# An antibody Fv against an actinomycete integration host factor-like protein

An aspartate on a short loop between helices marks this site, with acidic neighbors, small hydrophobic patches and arginines around it. The target is an integration host factor-like helix-two turn-helix domain-containing protein from Actinomycetes.

Target sequence: MSIPTLSPEQLSAAREAATRARRARADLKARLRNGQISLGQALDEAAADDVLAHVKVVDLLKSLPRVGEKRAGEIMERLDIAPNRRLRGLGRHQAAGLRAEFPPTDK

Starting Fv: VH: EVQLVESGAEVKKPGSSVKVSCKASGGTSGNNHISWVRQAPGQGLEWMGRINIISGNTRYAQKFQGRVTITADESTSTAYMELSSLRSEDTAVYYCARLSFRLGPAALDYWGQGTTVTVSS VL: QSALTQPASVSGSLGQSVTISCTGTSSDLIKDNYVSWYQQHPGKAPNLMIYDTKRASGVSNRFSGSKSGNTASLTISGLQAEDEADYYCSSNINFKYVVFGGGTKLTVL

The two are predicted to dock like this:
């Protein structure tokens, strides 16, 4: 007796969902990198979409202009954010701290 | 420059289903969040749900949970709203609208022209 | 029965100001969420006027939005004939759900 494996249709659906998720997360990061949205707006959008909420905090920060691995790590350490933390796992105070580090550039 | 174009009017019988499309075009790349809002004759606006066209993530108003299905085709930038088990009180204009996060999560900044769905025997 | 209550109608004369209220059945529906205002002329789709307290692009400075406690307000100054329309408020609850008010018919006398 064996446990059934996923059908070809189930495997195809899982791959398509993974592809959509990767594209959605890449789109969010690209809009942040290009200045189309602020960090706060990206956090708001991730709060609305569970797929986007899986983005790592460090990866989102590194999408900002002039923010690399070192600067992202320093900010996260100062705000007591674990290195592998995802957006869905941000506490209210941590999210407020991130917004304060990168306020909107326009009024 | 952003434009939302909906499919044509529908006449349906009670108990059937209707599927309305909403194609987004124009503008710069940006938010891909489409909401569906209906308005019965002489009545107010009623939010039904929304989708992120890229991720496929959805949210539904509790009133429509179980009867509404919102889907999307990212390759054509098209969202779909399907309402099943239709009744006469589902007669309404069905709008799609883009939710913009540049303006805040509640800001529906561009609207389709509306699709009239009439449910009658 | 909306969770957001608006007066069914308001009226004002040309050149006057009117205020349309939008009150939540609980305080968190307005205070803790983004509120928007939409204008709808007969036979047309709604049009965004105010998001939170800011005017949408191209909207006359005669329109202003505010909120305090459990109430959001849309004020239209210098009433003109074209302001005659239906007005709806909305609240985006916790970034997840949208609720509309019942709508207010504005008549310009």
């Amino acid at each position: 007796m064996s446990i059934p494996t996923l059908s070809p249709e189930q495997l195809s659906a899982a791959r398509e969902a993974a592809t959509r998720a990767r594209r959605a997360r890449a789109d969010l990061k690209a809009r942040l990198r290009n200045g189309q949205i602020s960090l706060g707006q990206a956090l708001d959008e991730a709060a609305a979409d569970d797929v986007l909420a899986h983005v790592k905090v460090v990866d989102l920060l590194k999408s900002l202009p002039r923010v690399g691995e070192k600067r992202a790590g320093e900010i996260m350490e100062r705000l007591d954010i674990a290195p592998n933390r995802r957006l869905r796992g941000l506490g209210r105070h941590q999210a407020a701290g991130l917004r304060a580090e990168f306020p909107p550039t326009d009024k | 420059e952003v434009q939302l174009v909906e499919s044509g009017a529908e006449v349906k019988k009670p108990g059937s289903s209707v599927k309305v499309s909403c194609k987004a075009s124009g503008g710069t790349s940006g938010n891909n969040h489409i909401s569906w809002v209906r308005q019965a004759p002489g009545q107010g606006l009623e939010w039904m749900g929304r989708i992120n066209i890229i991720s496929g993530n959805t949210r539904y108003a509790q009133k429509f949970q179980g009867r509404v299905t919102i889907t999307a085709d990212e390759s054509t930038s098209t969202a779909y709203m399907e309402l099943s088990s239709l009744r006469s009180e589902d007669t309404a204009v069905y709008y799609c609208a883009r939710l913009s996060f540049r303006l805040g999560p509640a800001a529906l900044d561009y609207w389709g022209q509306g699709t009239t769905v009439t449910v009658s025997s | 029965q909306s969770a957001l209550t608006q007066p069914a109608s308001v009226s004002g004369s040309l050149g006057q100001s009117v205020t349309i209220s939008c009150t939540g059945t609980s305080s968190d529906l307005i205070k803790d969420n983004y509120v928007s205002w939409y204008q709808q002329h007969p036979g047309k789709a709604p049009n965004l006027m105010i998001y939170d307290t800011k005017r949408a692009s191209g909207v006359s400075n005669r329109f202003s939005g505010s909120k305090s406690g459990n109430t959001a307000s849309l004020t239209i100054s210098g009433l003109q004939a074209e302001d005659e329309a239906d007005y709806y408020c909305s609240s985006n609850i916790n970034f997840k759900y949208v609720v509309f008010g019942g709508g207010t018919k504005l008549t310009v006398l």

All structures and binding effects described here are computed, and none is measured. Binder residues carry H: (heavy) or L: (light), and target residues have no prefix. Numbering is sequential along each chain. The parent is the best design so far.

## 1. All three heavy-chain CDRs

H:p.Ser29Leu/p.Gly30Glu/p.Ile53Tyr/p.Phe101Ser is predicted to be severely damaging. In the parent, H:Phe101 in CDR-H3 lies against Asp44, Glu45 and Ala48, H:Ser29 hydrogen-bonds to Gln36, and H:Ile53 has a backbone hydrogen bond with Arg20. The new design cannot be placed reliably on the target. Losing the ring is a plausible cause, but the changes cannot be separated.

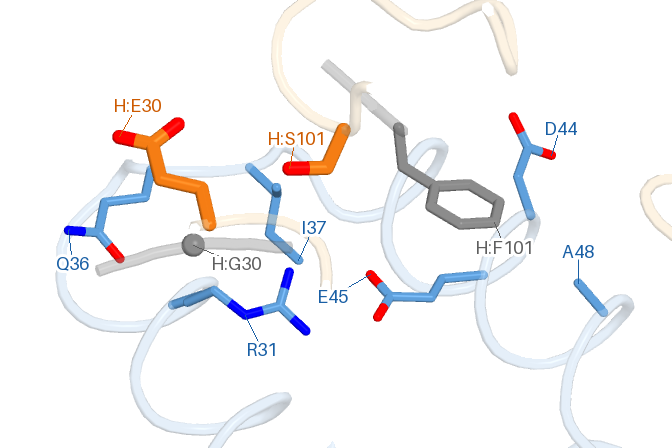
H:p.Phe101Ser/p.Gly30Glu laid onto the parent's pose near Arg31, Asp44 and Glu45, with old side chains gray, new ones orange and target residues blue. Dashes in these pictures mark polar contacts in a single prediction; the text goes by what most predictions agree on, which may be fewer bonds.

## 2. Bulkier residues and an arginine

With H:p.Gly30Trp/p.Asn52Tyr and L:p.Phe95Arg, predicted binding is reduced. H:Trp30 reaches Arg31 and Gln36. H:Tyr52 rests on Asp49 and Leu52 but gives up the asparagine's hydrogen bond to Asp49, which H:Asn57 now supplies. L:Arg95 keeps the old packing and forms a salt bridge with Asp44, yet sits near Arg99, where repulsion may offset the gain.

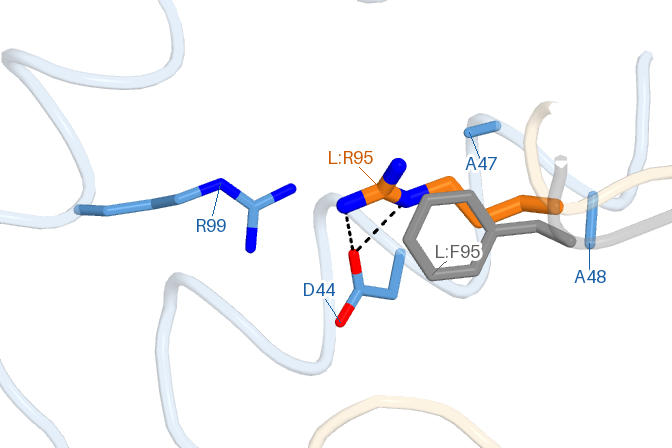
L:p.Phe95Arg beside Asp44, Ala47, Ala48 and Arg99.

## 3. A charge in CDR-H2

The H:p.Asn57Glu design is predicted to bind far more weakly. The neutral asparagine lies against Asp49, whereas glutamate leaves no dependable binding geometry. A carboxylate so close to Asp49 and Asp50 is probably repelled.

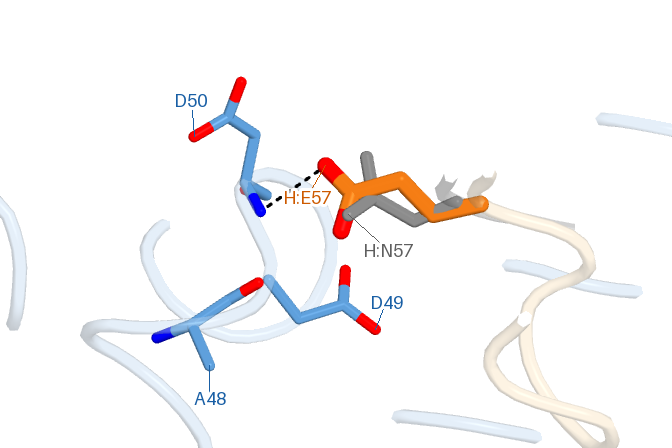
H:p.Asn57Glu near Ala48, Asp49 and Asp50.

## 4. The CDR-H2 tip and H:Ser29

H:p.Ser29Thr/p.Ile54Gln/p.Ser55Tyr is computed to be unfavorable. H:Ile54 covers Arg23, Ala24 and Asp27, while glutamine only grazes Arg20 and Arg23. H:Tyr55 finds Ala24 and Leu52 but surrenders serine's hydrogen bond to Asp49 and its contact with Val51. H:Thr29 loses Gln36, and H:Asn31 replaces H:His33 at Glu45. A poorer fit at the loop tip may contribute.

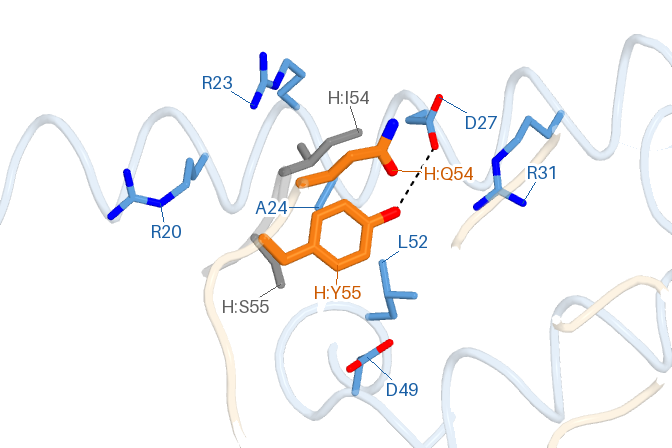
H:p.Ile54Gln/p.Ser55Tyr among Arg23, Ala24, Asp27, Asp49 and Leu52.

## 5. Proline in CDR-H3

The modelled interaction gets much weaker with H:p.Phe101Pro, and no convincing complex emerges. Proline cannot span Asp44, Glu45 and Ala48 as the phenyl ring does. It also removes the backbone NH and restricts the loop, so altered shape may matter as much as lost packing.

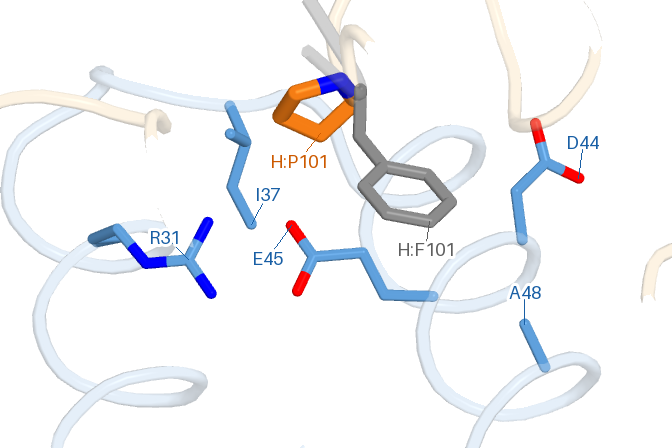
H:p.Phe101Pro facing Asp44, Glu45 and Ala48.

## 6. Glycine in CDR-H1

H:p.Ser29Gly sharply reduces predicted binding. Serine hydrogen-bonds to Gln36, and with glycine the whole placement becomes uncertain. Design 4 loses the same bond and still docks, so added loop flexibility may be the better explanation.

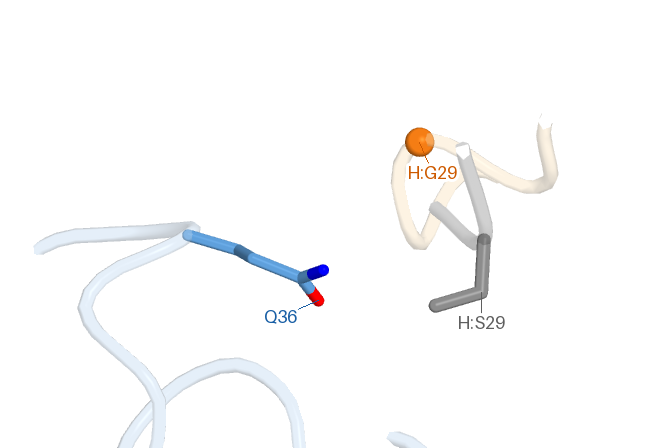
H:p.Ser29Gly laid onto the parent's pose beside Gln36.

## 7. Aliphatic changes in both chains

H:p.Ile54Leu with L:p.Leu29Val/p.Phe95Leu is predicted to be advantageous, and this design becomes the parent. H:Leu54 keeps Ala24 and Asp27 while releasing Arg23. In CDR-L3, L:Leu95 covers Asp44, Ala47 and Ala48 just as phenylalanine does, suggesting that this shallow patch needs no ring. Neither L:Leu29 nor L:Val29 holds a target contact. The contacts do not explain the gain.

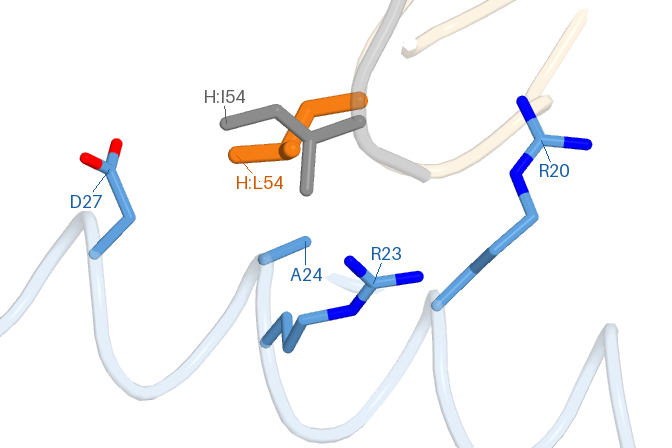
H:p.Ile54Leu beside Arg23, Ala24 and Asp27.

## 8. Large side chains in three loops

Predicted binding is greatly reduced by H:p.Ser29Lys/p.Ile53Tyr with L:p.Lys96Trp. In the parent, L:Lys96 hydrogen-bonds to the Ala47 backbone, H:Ile53 has its backbone bond with Arg20, and H:Ser29 now just brushes Arg31. The new design has no reliable placement. Tryptophan may fit poorly where slender lysine reaches the backbone, though H:Tyr53, shared with design 1, is also suspect.

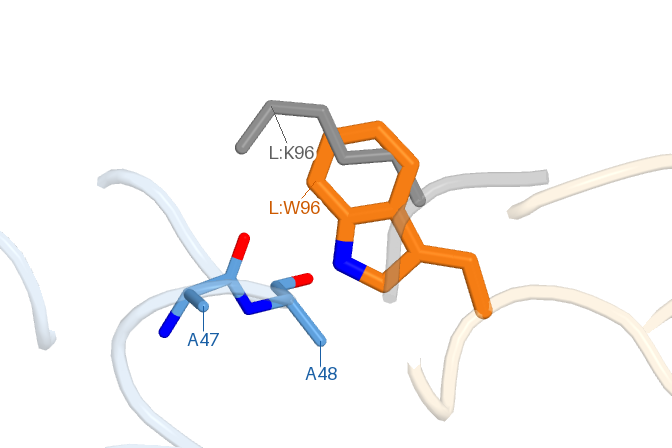
L:p.Lys96Trp next to Ala47 and Ala48.

## 9. An isomer in CDR-H2

H:p.Ile53Leu is predicted to be tolerated, with no clear gain, so the parent stays. The backbone bond with Arg20 survives, as might be expected with so similar a side chain. Hydrogen bonds from H:His33 to Glu45 and between H:Arg102 and Gln41 disappear at little apparent cost.

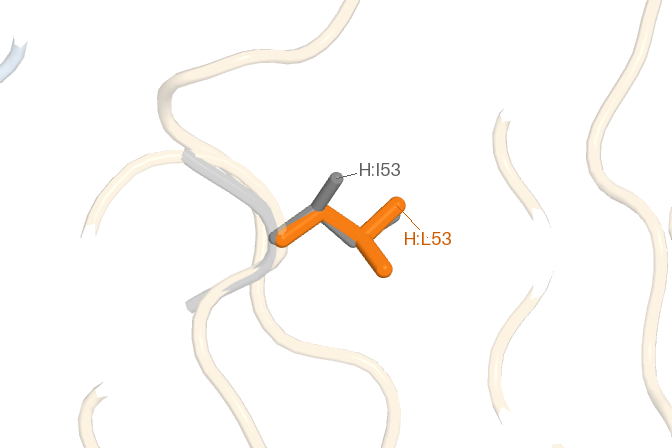
H:p.Ile53Leu, with no target residue near enough to draw.

## 10. A ring exchange in CDR-H1

With H:p.His33Phe, the Fv is predicted to bind more tightly, and the change is carried forward. Histidine's hydrogen bond to Glu45 gives way to packing against Ala48 and Asp49, while H:Pro105 gains contact with Asp44. Covering the alanine with a nonpolar ring is probably worth more than a polar bond that competes with water.

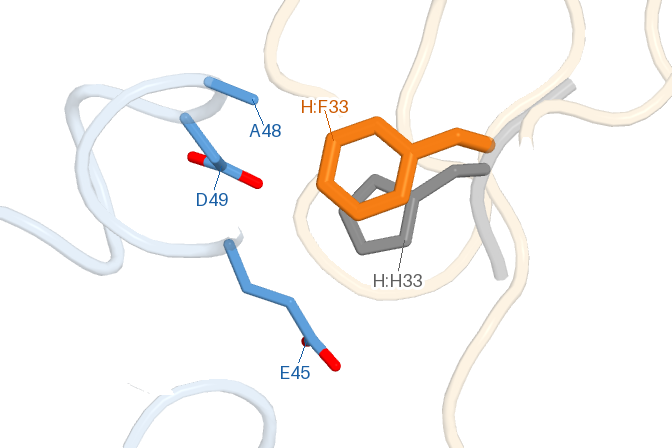
H:p.His33Phe with Glu45, Ala48 and Asp49.

## 11. Polar residues across the heavy chain

H:p.Gly30Gln/p.Phe33Arg/p.Leu54His/p.Pro105Asn is computed to be highly unfavorable. H:Arg33 forms a salt bridge with Glu45, but abandons Ala48 and Asp49 and approaches the like-charged Arg31. H:His54 retains Ala24 and Asp27, although the backbone bonds between this loop and Arg20 vanish. H:Gln30 leans on Arg31, and H:Asn105 leaves Asp44. Given design 10, removing H:Phe33 likely accounts for part of the drop.

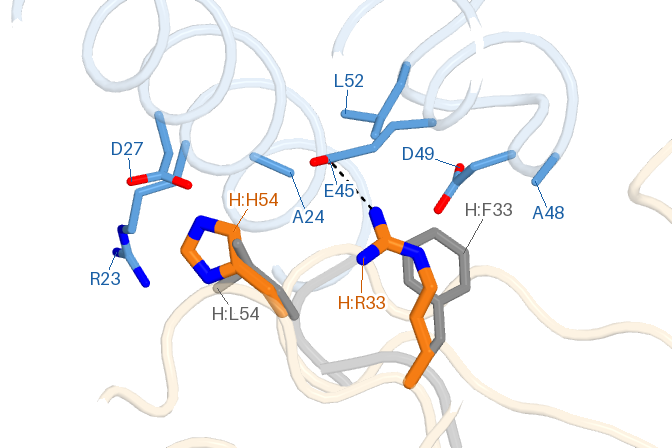
H:p.Phe33Arg/p.Leu54His near Ala24, Asp27, Glu45, Ala48 and Asp49.

## 12. Two heavy-chain contacts and CDR-L3

The modelled interaction gets weaker with H:p.Ser55Thr/p.Phe101Tyr and L:p.Asn94Asp/p.Leu95Gly. H:Thr55 preserves the Asp49 hydrogen bond and L:Asp94 pairs with Arg92, but H:Tyr101 slips off Asp44. L:Gly95 hardly meets the surface that leucine covers, and H:Arg50 and L:Lys96 lose their bonds to the backbones of Ala48 and Ala47, respectively. These losses seem to outweigh the new salt bridge.

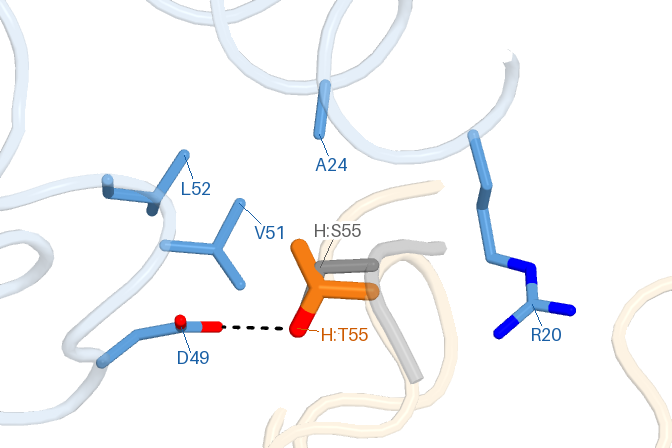
H:p.Ser55Thr among Arg20, Asp49 and Val51.

## 13. The rim of the interface

Predicted binding is improved by H:p.Gly30Ser/p.Leu103Tyr/p.Pro105Ala with L:p.Lys54Asn, making this the new parent. Where glycine only skims Asp27 and Arg31, H:Ser30 has a backbone hydrogen bond with Arg31. H:Ala105 gives up Asp44, and H:Phe101 loses a backbone bond with Gln41. H:Tyr103 and L:Asn54, like their predecessors, make no lasting contact. Serine may settle CDR-H1, but its contribution is not isolated.

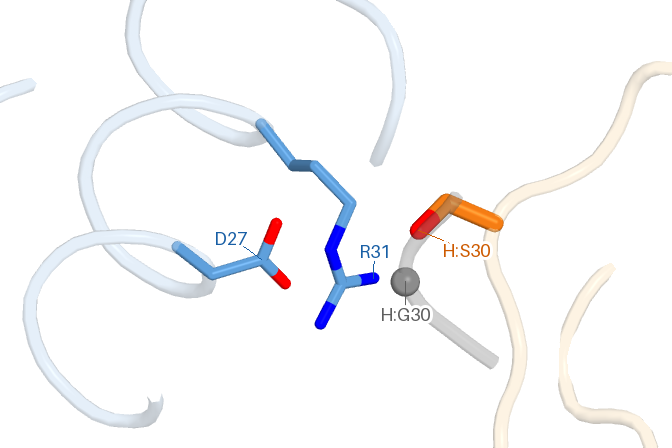
H:p.Gly30Ser beside Asp27 and Arg31.

## 14. H:Ser55 and CDR-L3

H:p.Ser55Leu with L:p.Leu95Lys/p.Lys96Phe is predicted to be very damaging, leaving the binding mode unresolved. The changes remove the hydroxyl that bonds to Asp49 and the amine that reaches the Ala47 backbone, and put a charge where leucine covers Asp44, Ala47 and Ala48. Any of these could be responsible.

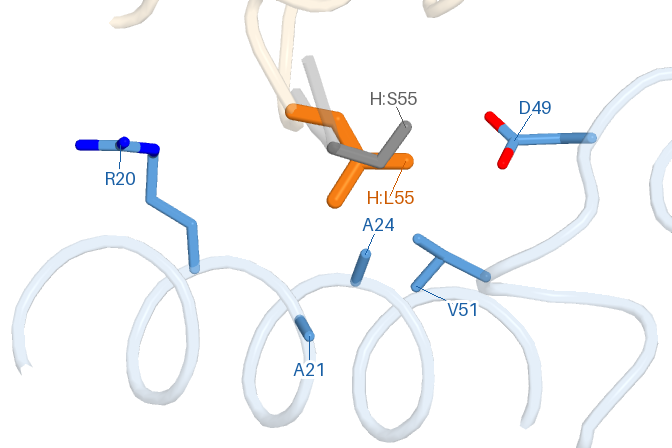
H:p.Ser55Leu near Arg20, Ala24, Asp49 and Val51.

## 15. H:Gly56 and CDR-H3

With H:p.Gly56Trp/p.Phe101His/p.Arg102Lys, predicted binding is essentially unchanged, and the parent is retained. Tryptophan rests against Arg20, which glycine scarcely reaches. H:His101 trades packing across Gln41, Asp44 and Glu45 for a backbone bond with Gln41, which H:Lys102 lightly touches. H:Asn32 gains a hydrogen bond to Asp27, while framework H:Glu74 loses its salt bridge with Arg23. Gains and losses may cancel.

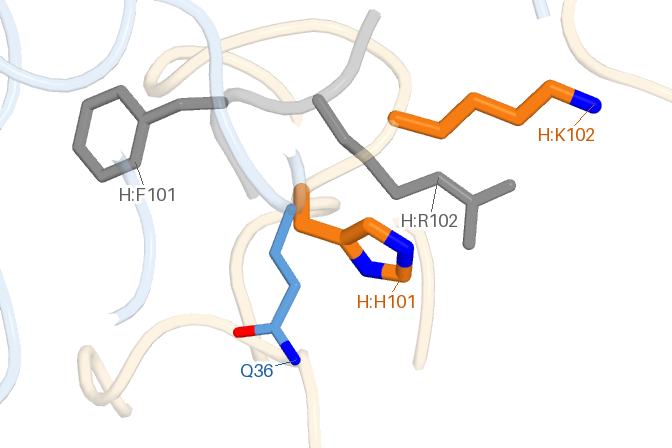
H:p.Phe101His/p.Arg102Lys near Gln36, with the parent laid onto the new pose.

## The resulting Fv

Design 13 is the best overall and is predicted to bind far more tightly than the starting Fv, with a confidently modelled interface. It combines H:p.Gly30Ser/p.His33Phe/p.Ile54Leu/p.Leu103Tyr/p.Pro105Ala and L:p.Leu29Val/p.Lys54Asn/p.Phe95Leu.

Final sequence: VH: EVQLVESGAEVKKPGSSVKVSCKASGGTSSNNFISWVRQAPGQGLEWMGRINILSGNTRYAQKFQGRVTITADESTSTAYMELSSLRSEDTAVYYCARLSFRYGAAALDYWGQGTTVTVSS VL: QSALTQPASVSGSLGQSVTISCTGTSSDVIKDNYVSWYQQHPGKAPNLMIYDTNRASGVSNRFSGSKSGNTASLTISGLQAEDEADYYCSSNINLKYVVFGGGTKLTVL

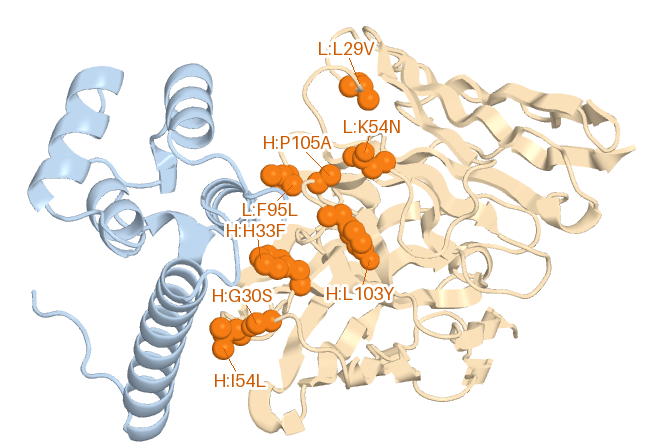
The whole final complex, with the target pale blue, the binder pale orange and side chains that differ from the start as orange spheres.

## What this target wants

The predictions favor compact, neutral polar residues around Asp49: H:Asn52 and H:Ser55 hydrogen-bond to it, and H:Asn57 lies alongside. Long basic side chains complete this region, with H:Arg59 pairing with Asp50, H:Arg50 reaching the Ala48 backbone and L:Lys96 that of Ala47.

They also favor nonpolar cover for the helices. H:Phe33, over Glu45, Ala48 and Asp49, is the only improvement traced to a single change. H:Leu54 lies on Ala24 and Asp27, L:Leu95 on Asp44, Ala47 and Ala48, and H:Phe101 on Gln41, Asp44 and Glu45, where histidine is tolerated alongside other changes. At the edges, H:Ser30 meets Arg31, L:Tyr34 bonds to Asp44, and the acidic H:Glu74 and L:Asp32 pair with Arg23 and Arg92, respectively.

The predictions argue most directly against glutamate in place of H:Asn57, proline for H:Phe101 and glycine for H:Ser29. Combined changes also caution against bulky replacements for H:Asn52 or H:Ser55, and aromatic ones for H:Ile53 or L:Lys96. New salt bridges bring no net predicted benefit in designs that also lose packing or place a charge near its like.